# Designing an antibody against an archaeal lipoate–protein ligase

Target, whose residues carry no prefix: MDSIVKKQFKVAGGKLLKASFSVDEGKLKDVKITGDFFLYPEEAIEGLILSLNDIEFEESIIEKAVSVYLKDNNAEFVGASPNDVAKLFTQEVEDSK

Starting antibody Fv, numbered sequentially along its heavy (H:) and light (L:) chains: VH: QVQLVQSGAEVKKTGSSVKVSCKASGYTFTYLPIHWVRQAPGQALEWMGHFIIIRDQIKYNDKFKGRVTLTVDRSMSTAYMELSSLRSEDTAMYYCKTSLVVRHYWGQGTMVTVSS VL: DIVMTQSPDSLAVSLGERATINCKSSQSLDWTDYDLSFVTWYQQKPGQPPKLLIYWGTSRASGVPDRFSGSGSGTDFTLTISSLQAEDVAVYYCQNSKNGVLTFGQGTKVEIK

Here is the predicted structure of the unmutated complex.
Amino acid sequence: MDSIVKKQFKVAGGKLLKASFSVDEGKLKDVKITGDFFLYPEEAIEGLILSLNDIEFEESIIEKAVSVYLKDNNAEFVGASPNDVAKLFTQEVEDSK
Amino acid sequence: QVQLVQSGAEVKKTGSSVKVSCKASGYTFTYLPIHWVRQAPGQALEWMGHFIIIRDQIKYNDKFKGRVTLTVDRSMSTAYMELSSLRSEDTAMYYCKTSLVVRHYWGQGTMVTVSS
Amino acid sequence: DIVMTQSPDSLAVSLGERATINCKSSQSLDWTDYDLSFVTWYQQKPGQPPKLLIYWGTSRASGVPDRFSGSGSGTDFTLTISSLQAEDVAVYYCQNSKNGVLTFGQGTKVEIK
């Protein structure tokens, strides 16, 4: 089952994150992330998205993958954290519009 | 599918230089760092340095500092490792590698043989 | 900076028996949440580049058989092959990636007894 899921997550301090993805055999597919954050360098968002494909759909694994990508590429989030991204994907909340 | 394809084997004389290429495909070249690792016959893997392409930042293993030069050609999606002042102990298989956090990709290796 | 020291240098194990390879780091490789390690394990067969077995200390890479497992924390890490198969004859390397700098253990050669 490869239905596209759309979620959003309000970060402490008011920033809004959005994701679009599917889950296939417990793994993330077709990942997109948008929202009110700055990522330096800006292109790092594409590399981050690429690195999240095929990882397990599990909060701690997503958080760690985000953290490792940022460290390996000397990249920085401003306005969001690796934990915020993980919660964006995995939290059990009502569908948002 | 991520793929790293390296240039062919080299036979070099002591005192010369070698430049190994590593062409990346299956992803946007700038999004992942390229590491260079060598392995002398029967010996352990040895990290030579990396190029964080998205940041244009290079770090060398101090053992090789001064003899190794890492460069990239972004238009060709190709990384290069040049080792100068070659010695017989530089005879080794040279690899490029990158990773997508949970997936690791290695080039096929480039054998460099240094003789007098 | 971070030194990785493997033991033993070589290991002979009967088919179907357990093989255990140890790796010690000069600094803690724990992530701050304490359930992830910056330790990677590779298998390398003659004439081939290294193949990823274990990432983050305990996680098996895709396609790696269940008999391979990683464990440990802090500065002490272990790769276990629970039931050695003929195709597991190889050299095994631990690797640190904590600071984006790769440092490798010296390797452990596993052979059939």

All structures and binding effects here are computed, not measured, and could be mistaken.

## H:L100V

Will the target be bound less tightly after H:L100V? Yes, weaker binding is predicted. The shorter valine in CDR-H3 still meets L50 and S51 on a target helix, but elsewhere H:I54 loses contact with E43. The local contacts do not explain the decline, and the starting design remains the template.

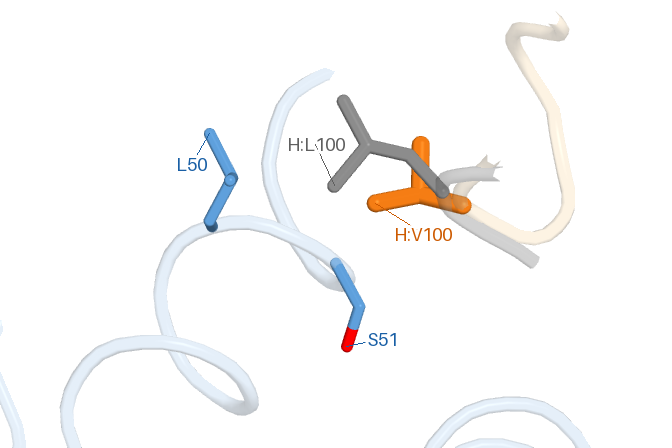
H:L100V beside L50 and S51, with the old side chain gray, the new one orange and target residues blue. Dashes in these pictures mark polar contacts in a single prediction; the text follows the consensus of the predictions, so the two can differ.

## H:Y31A+H:L100A

Does H:Y31A+H:L100A compromise binding relative to the template? No, it is a predicted improvement. In CDR-H1, alanine gives up tyrosine's contacts with E46 and G47 but keeps the backbone hydrogen bond to Y69. H:A100 still touches L50 and S51, while H:L32 now reaches L50 and H:R103 bonds to its backbone. Less bulk may let the loops settle closer, though neither substitution can be credited alone. This becomes the template.

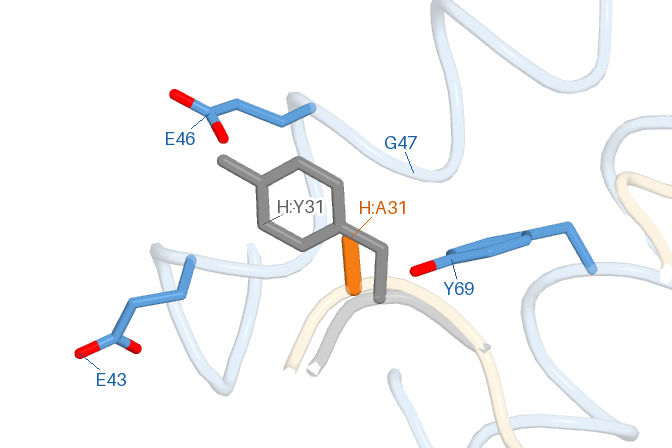
H:Y31A with E43, E46, G47 and Y69.

## H:L32M+H:A100T

If we introduce H:L32M+H:A100T, should the binder improve? No, expect no meaningful change. Methionine keeps leucine's contact with L50, and threonine keeps alanine's with L50 and S51. H:P33 gains N73, while H:V101 loses S51, A65 and Y69. The template stays.

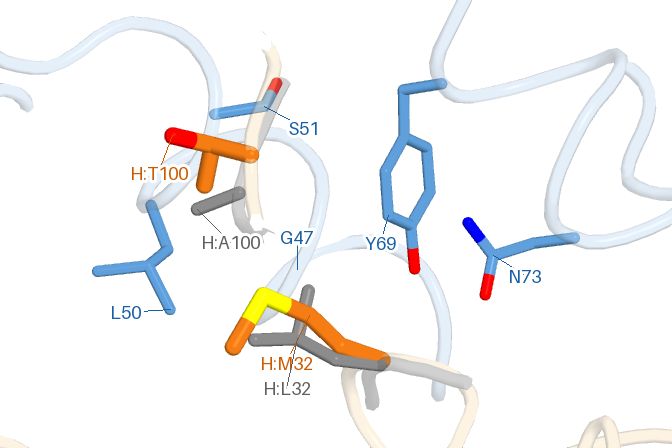
H:L32M+H:A100T near G47, L50, S51, Y69 and N73.

## H:R103S

Which way does H:R103S shift affinity? Downward, the prediction says. The CDR-H3 arginine forms a salt bridge with D54 and a hydrogen bond to the L50 backbone, whereas short, neutral serine only grazes L50. H:V101 also loses contacts, and new light-chain contacts with D54, E56 and I61 apparently cannot compensate.

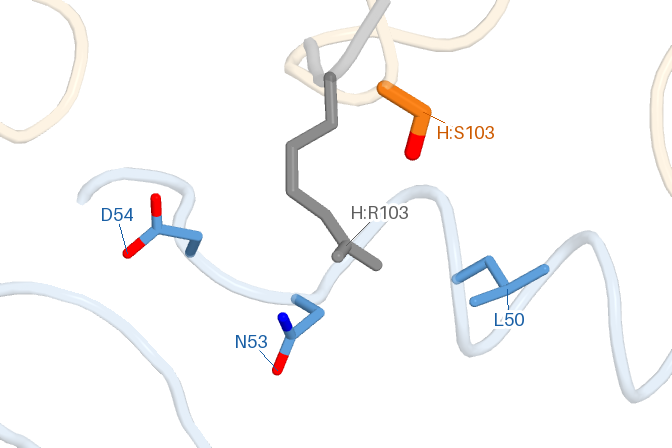
H:R103S with L50, N53 and D54.

## H:Y27F+H:L32K

Will H:Y27F+H:L32K loosen the hold on the target? Yes, greatly, in the prediction. Both original CDR-H1 residues rest against L50, but the variant cannot be placed reliably on the target. A charge beside this hydrophobic residue could be costly, although the missing tyrosine hydroxyl may also matter.

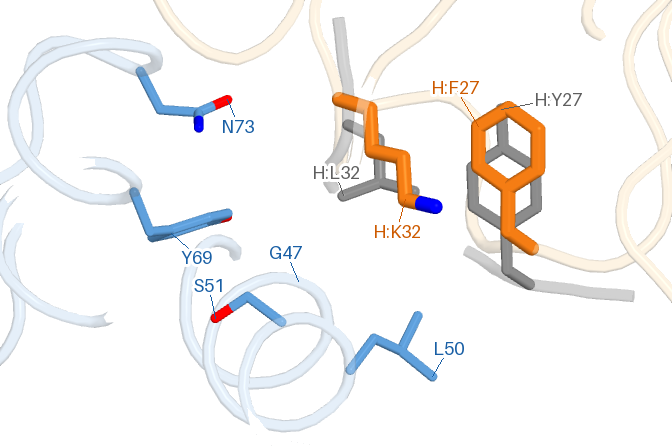
H:Y27F+H:L32K in the region of G47, L50, S51, Y69 and N73.

## H:L32I

Does H:L32I compromise binding? Yes, the predicted loss is large. Isoleucine still touches L50; H:V101 loses Y69, while H:P33 and H:R103 gain contacts with N73 and N53. These shifts hardly explain so steep a fall. Branching next to the backbone may fit poorly here, even with hydrophobicity preserved.

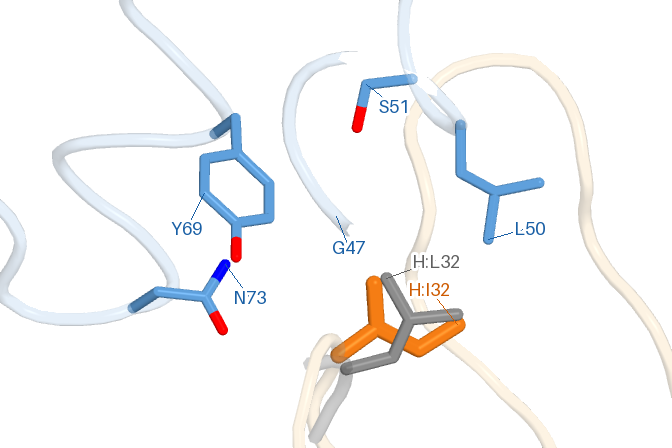
H:L32I among G47, L50, S51, Y69 and N73.

## H:A31D+L:S62N

Should we expect improvement from H:A31D+L:S62N? No, expect a steep decline. In the template, H:A31 bonds to Y69 through its backbone, and L:S62 in CDR-L2 just brushes K27. The variant has no dependable modelled position. Aspartate may be repelled by nearby E43 and E46, but its effect is not isolated.

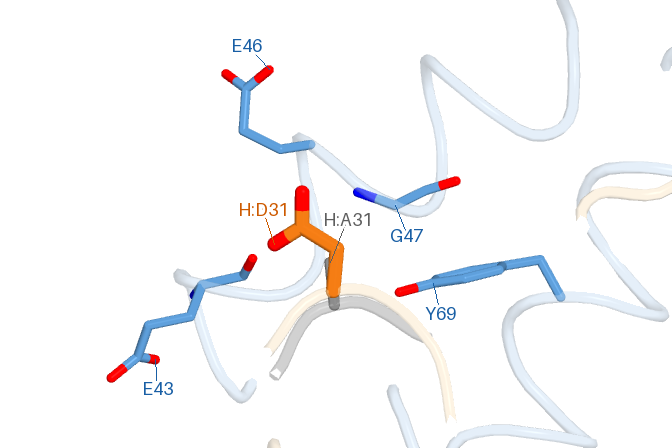
H:A31D in the region of E43, E46, G47 and Y69.

## H:I54R+H:R103H+L:L36N

In which direction does H:I54R+H:R103H+L:L36N move affinity? Predicted affinity drops. In CDR-H2, arginine gains a salt bridge with E43 but loses isoleucine's contact with A44. Histidine trades the D54 salt bridge and L50 backbone bond for contact with S51 and a bond to the N53 backbone. In CDR-L1, asparagine hydrogen-bonds to K64, where leucine lay against it. H:L32 also loses L50, so the new polar links seem not to repay what is lost.

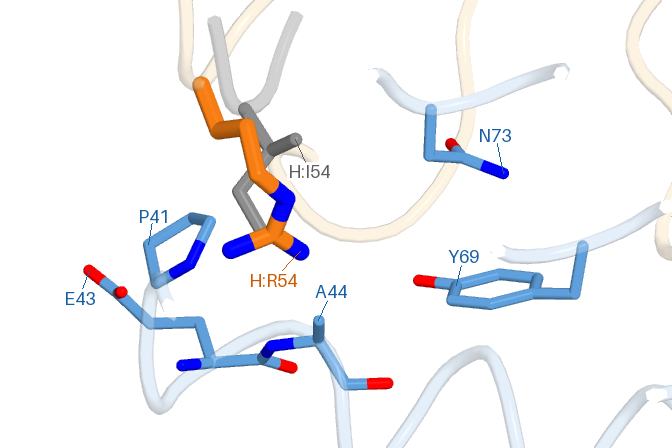
H:I54R with P41, E43, A44, Y69 and N73.

## H:L32Y+H:I54M+L:S62T

Will binding be less tight after H:L32Y+H:I54M+L:S62T? Yes, it is predicted to be far weaker. Tyrosine leaves L50 to touch Y69 and hydrogen-bond with S51 and the G47 backbone, and H:V101 loses Y69. Methionine exchanges E43 for N73, while threonine, like serine, only skims K27. The bulky ring may disrupt packing around L50, but this design cannot separate the causes.

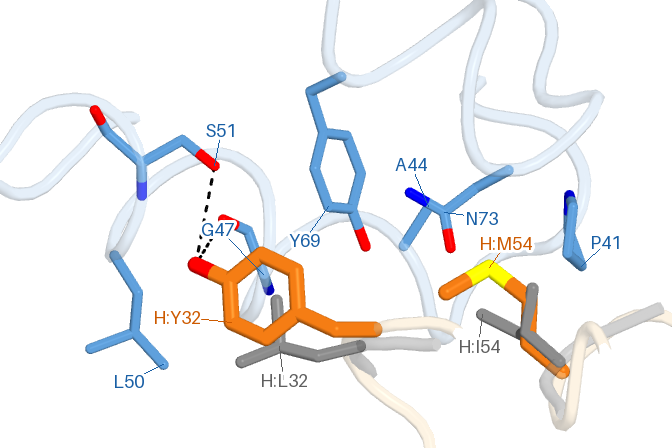
H:L32Y+H:I54M with P41, A44, G47, L50, S51, Y69 and N73.

## H:Y27I+L:Y55N+L:A61V

Is binding compromised by H:Y27I+L:Y55N+L:A61V? Yes, severely, according to the prediction. Isoleucine keeps L50 and adds E46, but H:R103 loses its bond to the L50 backbone. Neither light-chain position, one in the framework and one in CDR-L2, steadily touches the target before or after. The contacts leave the size of this loss unexplained.

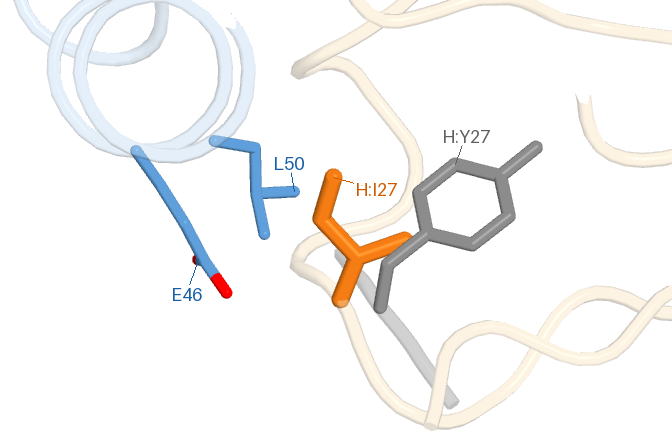
H:Y27I beside E46 and L50.

## H:R55F+L:R60L+L:S62N

If we introduce H:R55F+L:R60L+L:S62N, should the binder improve? No, expect a large decline, with no trustworthy placement on the target. H:R55 in CDR-H2 lies along Y40, P41 and N74 and hydrogen-bonds to the N74 backbone, which a phenylalanine side chain cannot do. The two light-chain positions have little or no target contact in the template, making H:R55F the natural, though unproven, suspect.

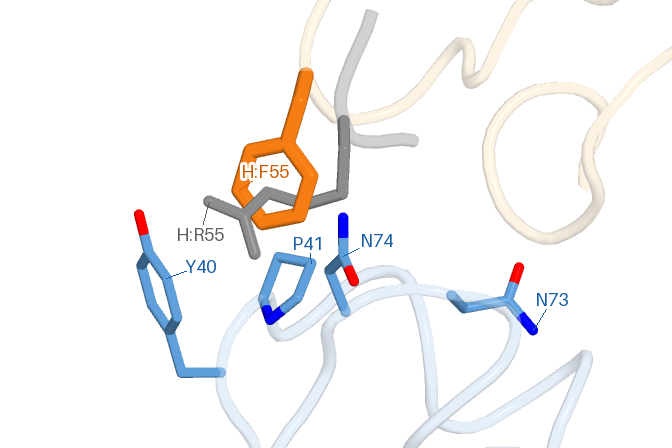
H:R55F in the region of Y40, P41, N73 and N74.

## H:T28S

Which way does H:T28S shift affinity? Neither way; predicted affinity is about unchanged. Serine keeps this CDR-H1 position's hydrogen bond to E46 without threonine's additional packing, suggesting that the methyl group is dispensable. The template keeps threonine.

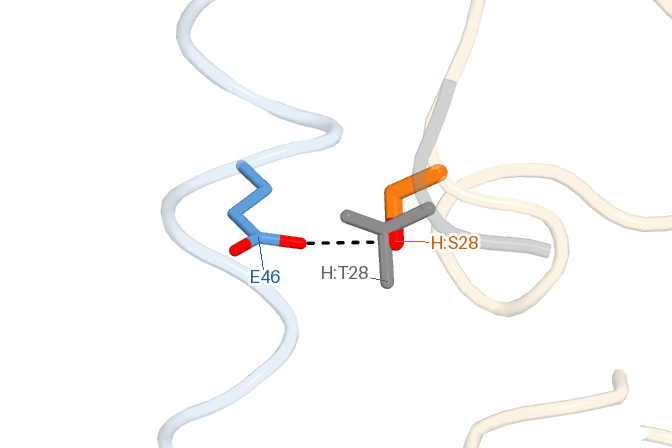
H:T28S beside E46.

## H:A31Q+H:R103H

Will the target be held less tightly after H:A31Q+H:R103H? Yes, modelled binding is much weaker. Glutamine keeps the Y69 bond, touches E46 and G47, and bonds to the E43 and G47 backbones. Histidine bonds to the N53 backbone and still touches D54, but loses the salt bridge and the L50 bond. Added contacts do not guarantee improvement, and every replacement of H:R103 so far has accompanied a decline.

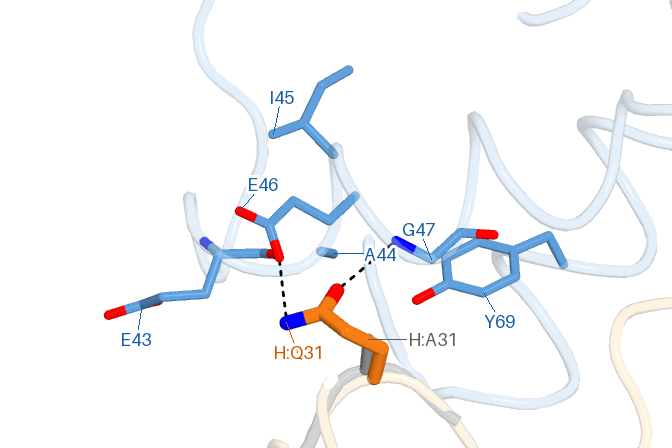
H:A31Q with E43, A44, I45, E46, G47 and Y69.

## H:I54M

Does H:I54M compromise binding? No, an improvement is predicted. Methionine keeps P41 and A44 and exchanges E43 for N73, perhaps because its flexible, unbranched chain fits better between these parts of the target. This suggests that the earlier loss with H:L32Y+H:I54M+L:S62T came from its companions. This design becomes the template.

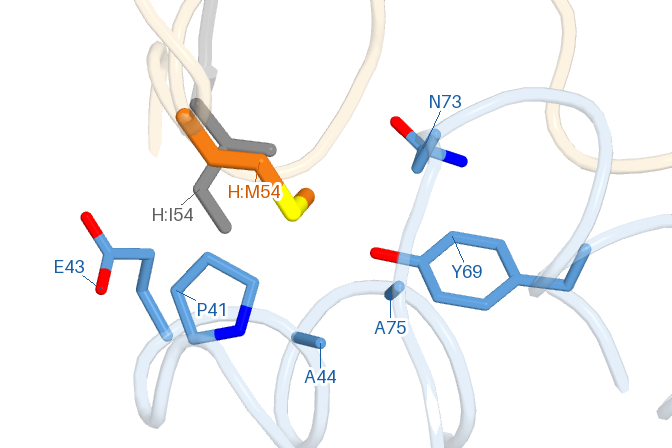
H:I54M among P41, E43, A44, Y69, N73 and A75.

## L:L29V+L:W31D+L:D33E

Should we expect L:L29V+L:W31D+L:D33E in CDR-L1 to improve the binder? Yes, improvement is expected. Aspartate replaces tryptophan's contacts at K64 and V68 with a salt bridge to K71. Glutamate comes just within reach of S67 and K71, and position L:29 still makes no steady contact. L:Y34 switches its hydrogen bond from S67 to E63, and the L:D35 backbone bonds to K64. Acidic residues plausibly suit this lysine-bearing helix, though the credit is shared. All three substitutions enter the template.

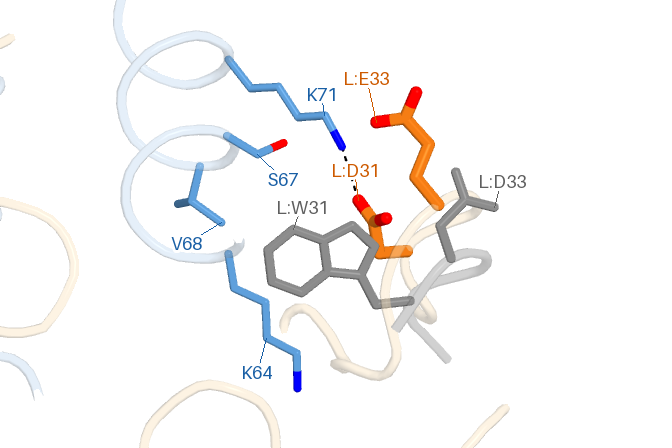
L:W31D+L:D33E with K64, S67, V68 and K71.

## H:M54T+H:S99K

In which direction does H:M54T+H:S99K move affinity? In neither; it likely stays about level. Threonine keeps E43 and bonds to the N73 backbone but loses P41 and A44. Lysine in CDR-H3 forms a salt bridge with D72, which serine scarcely reaches. Gains and losses may cancel, and the template stays.

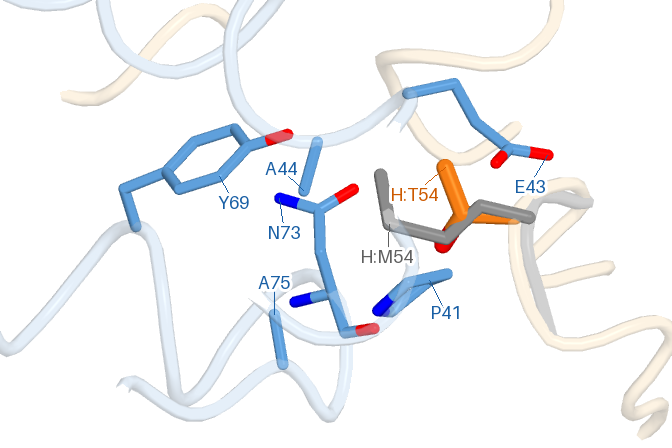
H:M54T with P41, E43, A44, Y69, N73 and A75.

## H:P33Y+L:S62P

Will H:P33Y+L:S62P weaken the hold on the target? Yes, by a wide predicted margin. Tyrosine presses against D72, where proline only brushes D72 and N73, and the new light-chain proline meets D54 instead of grazing K27. H:Y27 gains bonds to the E46 and G47 backbones, but the H:A31–Y69 bond and the H:L32–L50 and H:I52–N73 contacts disappear. CDR-H1 may have shifted, though either substitution could be responsible.

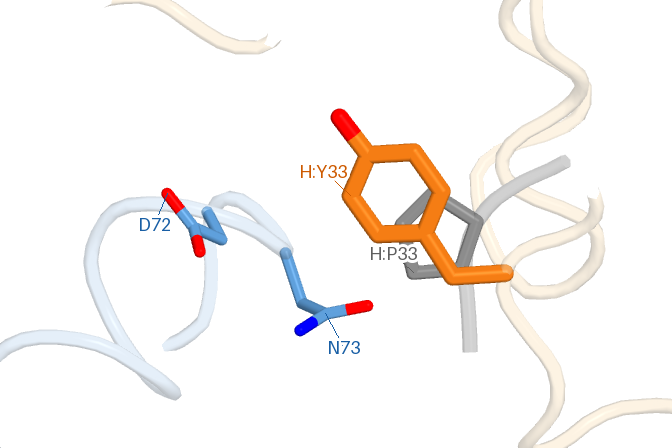
H:P33Y beside D72 and N73.

## What this target wants from a binder

The best design carries H:Y31A+H:I54M+H:L100A+L:L29V+L:W31D+L:D33E. Its modelled interface is confident, and it is predicted to bind far better than the start.

Final sequence: VH: QVQLVQSGAEVKKTGSSVKVSCKASGYTFTALPIHWVRQAPGQALEWMGHFIIMRDQIKYNDKFKGRVTLTVDRSMSTAYMELSSLRSEDTAMYYCKTSAVVRHYWGQGTMVTVSS VL: DIVMTQSPDSLAVSLGERATINCKSSQSVDDTEYDLSFVTWYQQKPGQPPKLLIYWGTSRASGVPDRFSGSGSGTDFTLTISSLQAEDVAVYYCQNSKNGVLTFGQGTKVEIK

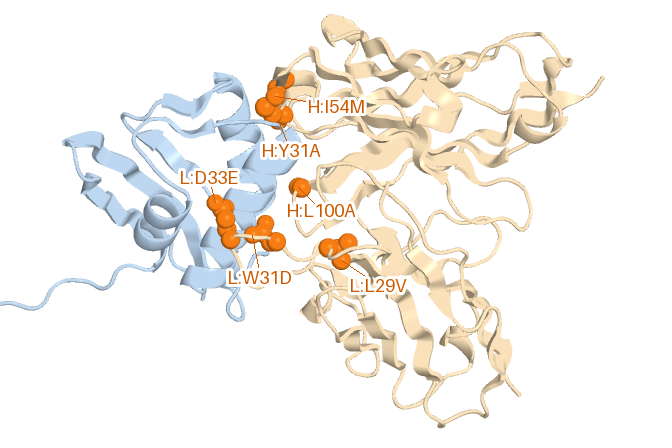
The final complex, with the target pale blue, the binder pale orange and side chains changed from the start as orange spheres.

Around L50, the predictions favor keeping H:Y27 and H:L32, with small side chains at H:31 and H:100 and a hydroxyl at H:28 for E46. H:V101 and L:W56 cover the hydrophobic patch at A65 and V68. The long, basic H:R103 is favored, ending up bonded to the L50 and N53 backbones.

Toward P41, N73 and N74, they favor flexible methionine at H:54, with H:R55 and H:Q57 retained as hydrogen-bonding partners. Near K64 and K71, they favor a CDR-L1 with aspartate at L:31, alongside L:Y34 and L:D35.

The clearest substitutions to avoid are H:L32I, H:R103S and, in the starting context, H:L100V. Lysine or tyrosine at H:32, aspartate or glutamine at H:31, and replacements of H:Y27, H:P33 or H:R55 are also disfavored, though only in combinations. Extra hydrogen bonds or salt bridges do not reliably raise predicted affinity when existing packing is lost.